Researcher: The target is a hemerythrin-like domain-containing protein from Rhodocyclales: MDSTHREFVDQAVAVGKASDTEFPALFAALVEHTRQHFEHENELMRTYDFPARAEHEHEHQRILDEMDHLAQRVANGRIGMARAYVEGVPIWFANHLATMDTDLAAYLKRQRG

The starting antibody Fv is: VH: EVQLVESGPSLVKPSQTLSLTCSVTGDSITKRYWNWIRKFPGNKLEFMGYIKEFGSTYYKPSLKSRISITRDTSKNQYFLQLNSVTAEDTATYYCARSNSRHILLWGSFDYWGQGTSVTVSS VL: DIQMTQTTSSLSASLGDGITISCRASQDIHKFLNWYQQKPDGTVKLLIYYSRFLYSGVPSRFSGSGSGTDYSLTISNLEQEDIATYFCQQYLKLPWTFGGGTKLEIK

Predicted structure:
């Protein structure tokens, strides 16, 4: 897991431990960190002409859309689903999003080497 | 409302290819993951594989040498081929949608077909 | 592969009772567990996802709980329509795997 993924996982764990009063601000920060991470990966895929780029960008946008929806609910005081999401996201990254990144990493290695 | 309907032969001879069709209405097969699941005599369920929004597939490793999942997006249908069948492939076959829009539902089969019974016998 | 075990293959209970169906994973599945109902006519419905959330349209007499390797489905105030076989399924790691099912009968 690269350092960016480690930082995301650590941030998600910290948000999961937040009090109800702290949670809205910390969740919003997690959403923004995720957006920046995905923008960076999209740039890499475009720069190296990754063959599965459209599928990966679709996955990124779907995740961001879900997080934005949850952020709106959190802003209205409804944090239950967002808490479950934050609990599950680090585990999901470890098993599924990391697989997508592994495909990109393997492709970039073949392009460079 | 999302509906999935399986169709195909109810009897297949050993060593032949089992071919099934899932017809989908109420959703596009270019959205979500589209799965094949079978239920053996004795109530054991087995996930077989899926086809994703952009056409890439996953197959259970024990089936990988014999299975193919394909689609026809113009007909909103997806297909199962299982080669070299034996009596052990006798089962009820289900198509099912998994909801790829939500991380907490991404591997949850939220709509199933009614199933089609397939017997492999000479 | 993660193996899912439902040690109770069938249960009998009376209308109005509460029952609990157990499911155990061979390793920690971090609450990535679904519950399904298969009616005698063969129709299958998703009841519970992420160990505890009710899927849309599922009556509140159904509830799920658990963590780690041990999970359960509770049905309160049993009704005739609850006659079915109940399956758990993990979705942490591919291939997805199912428990062996628990058949519920109303006596």
């Amino acid at each position: 897991m690269d350092s960016t993924h480690r930082e995301f996982v650590d941030q998600a764990v910290a948000v999961g431990k937040a009090s109800d009063t702290e949670f809205p601000a910390l969740f919003a920060a997690l959403v923004e960190h995720t957006r920046q991470h995905f923008e960076h990966e999209n740039e890499l895929m475009r720069t190296y002409d990754f063959p599965a780029r459209a599928e990966h960008e679709h996955e990124h946008q779907r995740i961001l859309d879900e997080m934005d929806h949850l952020a709106q609910r959190v802003a209205n005081g409804r944090i239950g689903m967002a808490r479950a999401y934050v609990e599950g996201v680090p585990i999901w990254f470890a098993n599924h999003l990391a697989t997508m990144d592994t495909d990109l990493a393997a492709y970039l290695k073949r392009q460079r080497g | 409302e999302v509906q999935l309907v399986e169709s195909g032969p109810s009897l297949v001879k050993p060593s032949q290819t089992l071919s099934l069709t899932c017809s989908v209405t109420g959703d596009s097969i270019t959205k979500r993951y589209w799965n094949w699941i079978r239920k053996f005599p004795g109530n054991k369920l087995e996930f077989m594989g899926y086809i994703k929004e952009f056409g890439s597939t996953y197959y259970k490793p024990s089936l990988k040498s014999r299975i193919s999942i394909t689609r026809d997006t113009s007909k909103n249908q997806y297909f199962l081929q299982l080669n070299s069948v034996t009596a052990e492939d006798t089962a009820t076959y289900y198509c099912a949608r998994s909801n790829s829009r939500h991380i907490l539902l991404w591997g949850s089969f939220d709509y199933w077909g009614q199933g089609t019974s397939v017997t492999v016998s000479s | 592969d993660i193996q899912m075990t439902q040690t109770t293959s069938s249960l009998s209970a009376s209308l109005g009772d509460g029952i609990t169906i157990s499911c155990r994973a061979s390793q920690d599945i971090h609450k990535f567990l679904n519950w399904y109902q298969q009616k005698p006519d063969g129709t299958v419905k998703l009841l519970i996802y992420y160990s505890r959330f009710l899927y849309s349209g599922v009556p509140s007499r159904f509830s799920g709980s658990g963590s780690g390797t041990d999970y359960s489905l509770t049905i309160s105030n049993l009704e005739q329509e609850d006659i079915a076989t109940y399956f758990c399924q993990q979705y942490l790691k591919l291939p997805w795997t199912f428990g062996g099912g628990t058949k519920l009968e109303i006596k």

Where do they meet?

Modeller: On the target's helices, where charged E55, E59, R62, E66 and E87 accompany a largely nonpolar patch including A84, Y85, G88, V89, I91 and W92. All structures and outcomes here are computed predictions, not measurements. Numbering is sequential along each chain, and residues without a chain label are the target's.

Researcher: What does heavy-chain K52L/S56A do?

Modeller: The lysine forms a salt bridge with E55, and the serine hydrogen-bonds to it. Predicted affinity falls sharply, and no reliable pose emerges. Neither new side chain can bond to a carboxylate, which probably explains the loss.

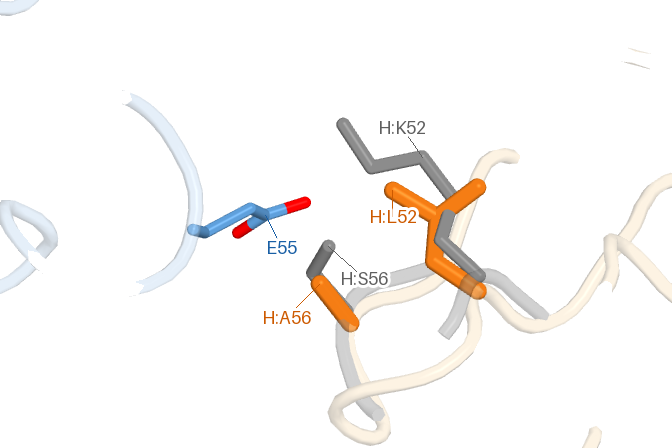
Heavy-chain K52L/S56A overlaid on the earlier pose near E55, with old side chains gray, new ones orange and target residues blue. The close-ups each come from a single predicted structure, whose polar contacts are dashed; a bond that most other predictions lack is treated as absent in the text.

Researcher: And heavy-chain L104V with light-chain F32I?

Modeller: The leucine rests against A84 and Y85, the phenylalanine against G88 and I91. Predicted affinity falls steeply, leaving the pose uncertain. The smaller, beta-branched replacements may fail to reach this helix.

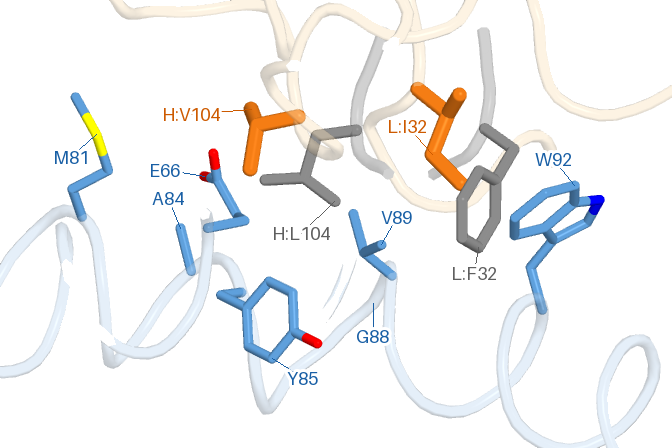
Heavy-chain L104V and light-chain F32I near A84, Y85 and G88.

Researcher: What about heavy-chain H102S with light-chain L92V?

Modeller: The histidine touches and hydrogen-bonds to E66, while the leucine's backbone bonds to H96. Predicted affinity rises, making this mutant the running best. Serine keeps the E66 bond, valine grazes I91 and N95, and heavy-chain I103 trades I63 for V89. Less bulk may let the loops settle better, though neither substitution is tested alone.

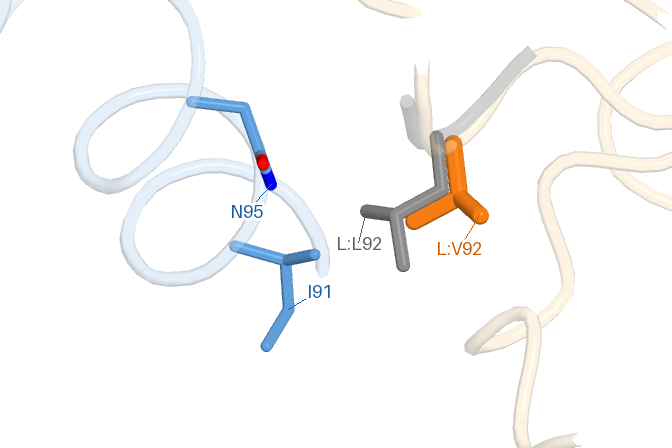
Light-chain L92V near I91 and N95.

Researcher: What happens with heavy-chain Y33W and light-chain F32L/Y50R?

Modeller: Heavy-chain Y33 only brushes E59 and R62. Light-chain F32 covers G88 and I91, and light-chain Y50 touches A84 and hydrogen-bonds to E87. Predicted affinity falls far below the running best. With no dependable pose, the cause is unclear, but losing two rings from that helix is a plausible one.

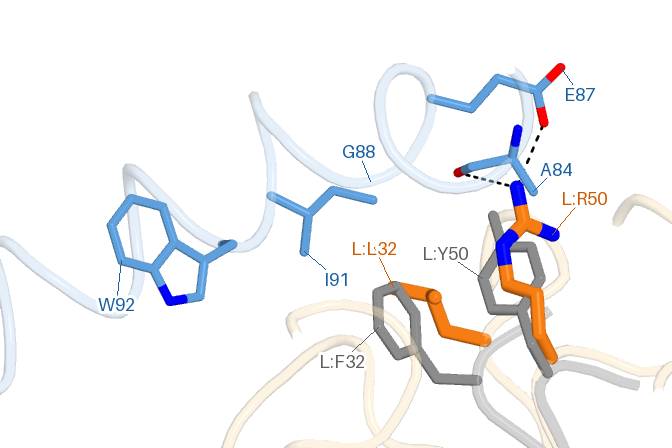
Light-chain F32L/Y50R near A84, E87, G88 and I91.

Researcher: How does heavy-chain Y33F/S102D fare?

Modeller: The tyrosine skims E59 and R62, and the serine holds the E66 bond. There is a large fall in predicted affinity. Phenylalanine makes no lasting contact, and aspartate puts a negative charge against E66. Repulsion is a likely cause, although the lost tyrosine hydroxyl could contribute.

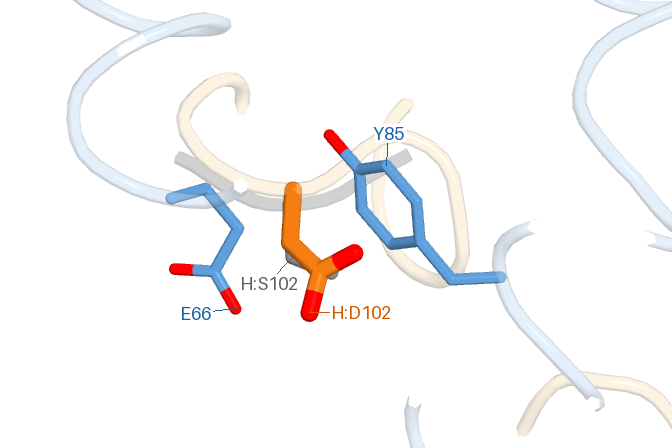
Heavy-chain S102D near E66 and Y85.

Researcher: And heavy-chain K52R/W106E?

Modeller: The lysine pairs with E55, and the tryptophan lies against W92. Predicted affinity rises, and both substitutions carry forward. Arginine bridges to E59, despite sitting near the positive R62. Glutamate bridges to R62 while touching and hydrogen-bonding to W92. These pairings may together outweigh heavy-chain E53 losing its R62 bridge and heavy-chain L104 losing Y85.

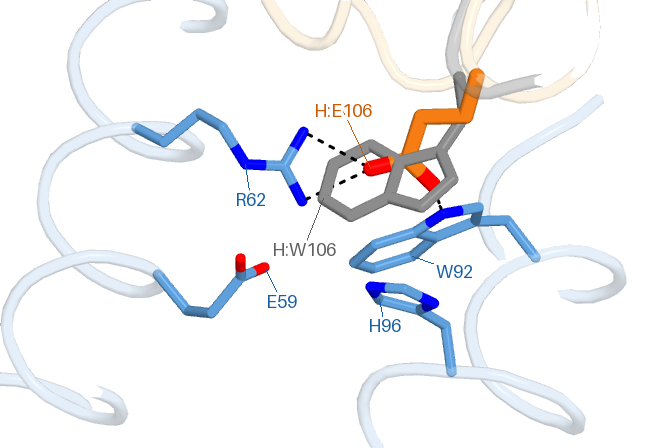
Heavy-chain W106E near E59, R62 and W92.

Researcher: What about heavy-chain S100L with light-chain R52G?

Modeller: The serine's backbone bonds to R62, and the arginine scarcely reaches A84 and E87. Predicted affinity is essentially unchanged, so the running best stays. Leucine leans on R62, glycine has no stable contact, and light-chain Y50 gains G88. Small gains and losses may cancel.

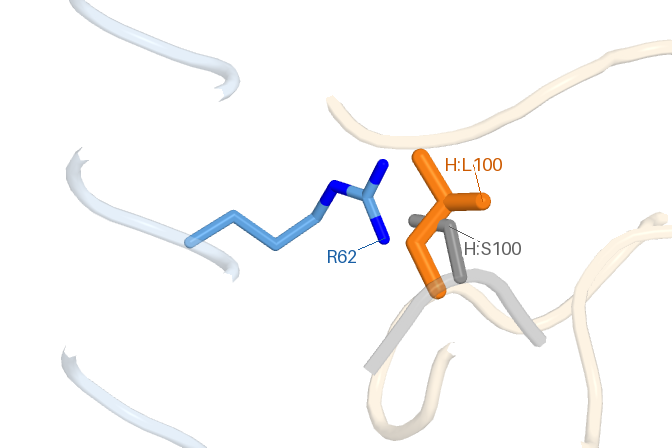
Heavy-chain S100L beside R62.

Researcher: What comes of heavy-chain I103R with light-chain F53Y?

Modeller: The isoleucine nestles against Y85, V89 and W92, its backbone bonded to E66. The phenylalanine contacts M81 and A84. Predicted affinity falls greatly. Tyrosine keeps those two contacts, and arginine gains an E59 salt bridge but loses V89. Heavy-chain E106 also parts from W92. Placing a charge in this nonpolar patch probably costs more than the bridge repays.

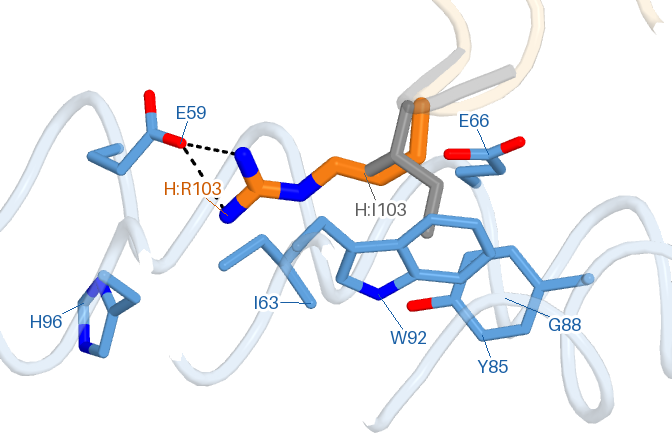
Heavy-chain I103R near E59, Y85 and W92.

Researcher: And heavy-chain F54N with light-chain R52E?

Modeller: The phenylalanine spans A54, E55 and H58, while the arginine just grazes A84 and E87. This mutant's predicted affinity falls heavily, with no trustworthy pose. Asparagine presumably cannot replace the ring's broad surface, and glutamate may repel E87.

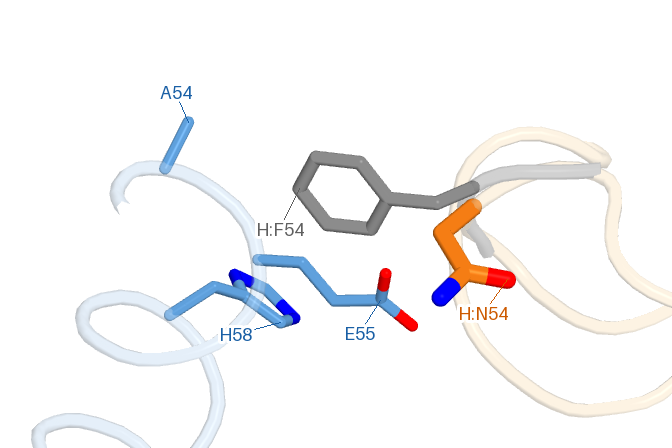
Heavy-chain F54N overlaid on the earlier pose near A54, E55 and H58.

Researcher: How about heavy-chain S56R with light-chain F53I/Y91S?

Modeller: The serine now hardly reaches E55, the phenylalanine touches M81 and A84, and the tyrosine has no consistent target contact. Predicted affinity rises, giving a new running best. Arginine lies along E55 and forms a salt bridge with it. Isoleucine retains only M81, light-chain S91 makes no lasting contact, and light-chain Y50 gains G88. The bridge is a plausible contributor, but the three substitutions cannot be separated.

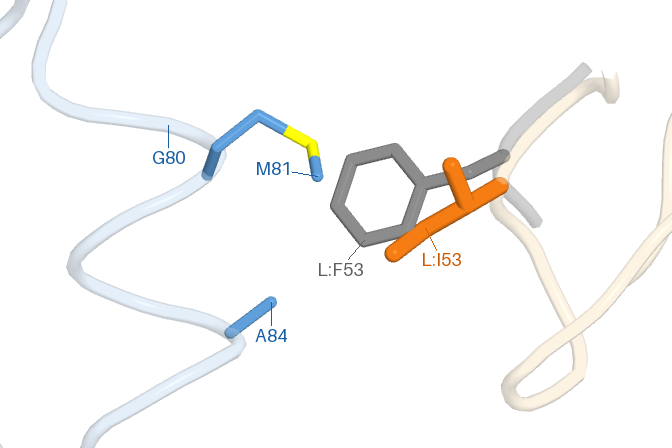
Light-chain F53I near G80, M81 and A84.

Researcher: What does heavy-chain R52K with light-chain Y50R do?

Modeller: The arginine pairs with E59, close to R62. The tyrosine covers A84, E87 and G88 and hydrogen-bonds to E87. Predicted affinity falls sharply. Lysine finds no steady partner, and the new arginine bridges to E87 while light-chain R52 loses its own bridge there. The mutant seems to swap one E87 bridge for another while giving up both ring packing and the E59 pairing.

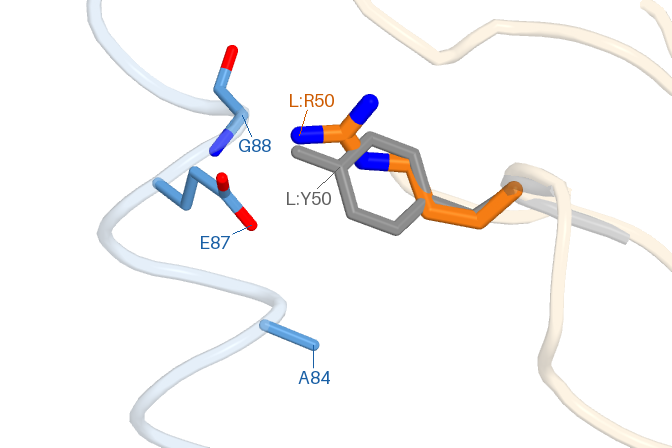
Light-chain Y50R near A84, E87 and G88.

Researcher: And heavy-chain S100A/I103Y with light-chain Y50W?

Modeller: The serine touches R62 and bonds to it through its backbone. The isoleucine contacts E66, Y85, V89 and W92, and the tyrosine A84, E87 and G88. Predicted affinity falls. Alanine keeps the backbone bond, and the new tyrosine bonds to the backbone of Y85, G88 and V89. However, tryptophan loses A84 and the E87 hydrogen bond, and bonds to W92 and N95 vanish elsewhere. The larger rings may displace their neighbours.

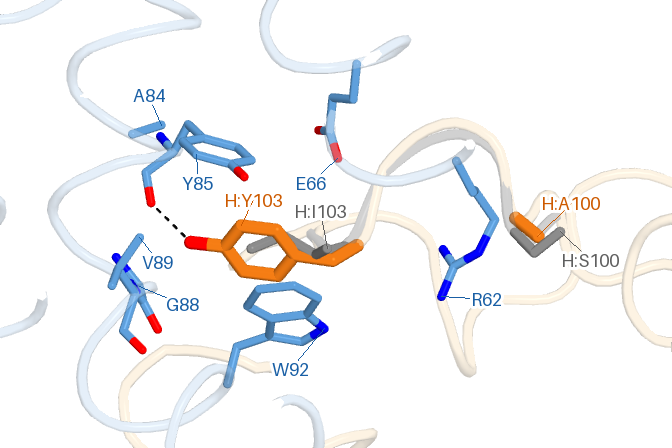
Heavy-chain S100A/I103Y near R62, Y85, G88 and V89.

Researcher: What about heavy-chain F54L with light-chain F32V?

Modeller: The heavy-chain ring covers A54, E55 and H58, and the light-chain ring G88 and I91. A steep fall in predicted affinity follows. Leucine keeps only E55, and valine merely brushes I91. Being hydrophobic is apparently insufficient without the rings' breadth.

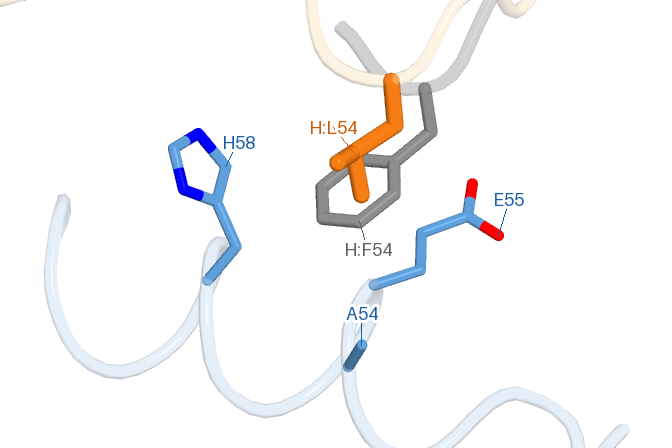
Heavy-chain F54L near A54, E55 and H58.

Researcher: How does heavy-chain S102E with light-chain Y50H/V92Y fare?

Modeller: The serine bonds to E66, and the valine's backbone to N95. The tyrosine lies across A84, E87 and G88, bonded to E87. Predicted affinity falls a long way. Glutamate touches E66 without a hydrogen bond, and histidine only grazes A84, although the new tyrosine keeps N95 and adds I91. Adjacent acids and lost E87 contact are the likely costs.

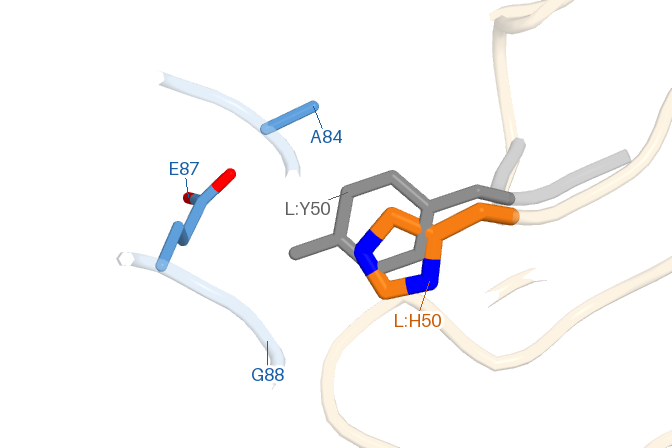
Light-chain Y50H near A84, E87 and G88.

Researcher: And heavy-chain I103T with light-chain Y50W?

Modeller: The isoleucine's side chain meets Y85, V89 and W92, and the tyrosine meets A84, E87 and G88. Predicted affinity falls. Threonine adds an E66 hydrogen bond but loses V89, tryptophan loses G88 and the E87 hydrogen bond, and light-chain R52 loses its E87 bridge. One new polar bond probably cannot repay all this.

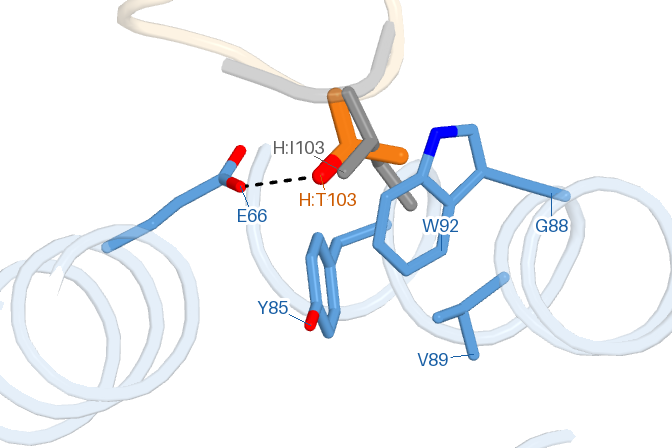
Heavy-chain I103T near E66, Y85, V89 and W92.

Researcher: Which design is best overall?

Modeller: The one with heavy-chain K52R/S56R/H102S/W106E and light-chain F53I/Y91S/L92V. Its predicted affinity is far above the start's, and its interface is modelled with confidence: VH: EVQLVESGPSLVKPSQTLSLTCSVTGDSITKRYWNWIRKFPGNKLEFMGYIREFGRTYYKPSLKSRISITRDTSKNQYFLQLNSVTAEDTATYYCARSNSRSILLEGSFDYWGQGTSVTVSS VL: DIQMTQTTSSLSASLGDGITISCRASQDIHKFLNWYQQKPDGTVKLLIYYSRILYSGVPSRFSGSGSGTDYSLTISNLEQEDIATYFCQQSVKLPWTFGGGTKLEIK

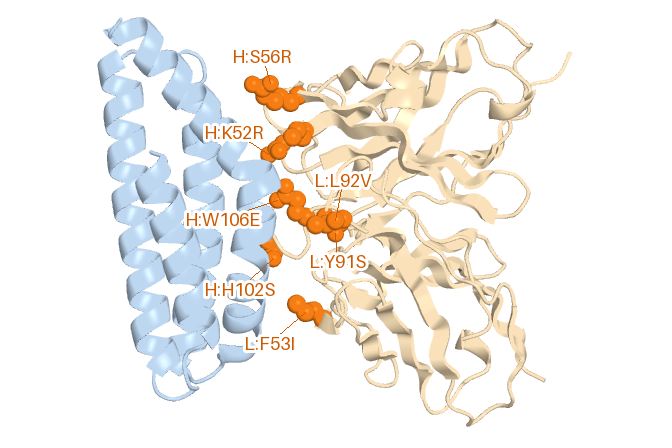
The final complex, with the target pale blue, the binder pale orange and side chains that differ from the start as orange spheres.

Researcher: What does this target want from a binder?

Modeller: Since substitutions come in groups, each preference is an inference. At the charged residues, the predictions favor complementary heavy-chain partners: arginines at 52 and 56 for E59 and E55, glutamate at 106 for R62 and W92, and a small, neutral serine at 102 for E66.

On the nonpolar patch they favor aliphatic heavy-chain I103 and L104, with the rings of light-chain F32 and Y50 over G88 and the tyrosine bonded to E87. Heavy-chain F54 supplies another ring across A54, E55 and H58.

They disfavor shrinking those three rings, tryptophan or arginine at light-chain 50, an acid at heavy-chain 102, and charged, polar or bulky replacements at heavy-chain 103, even when these add a bond.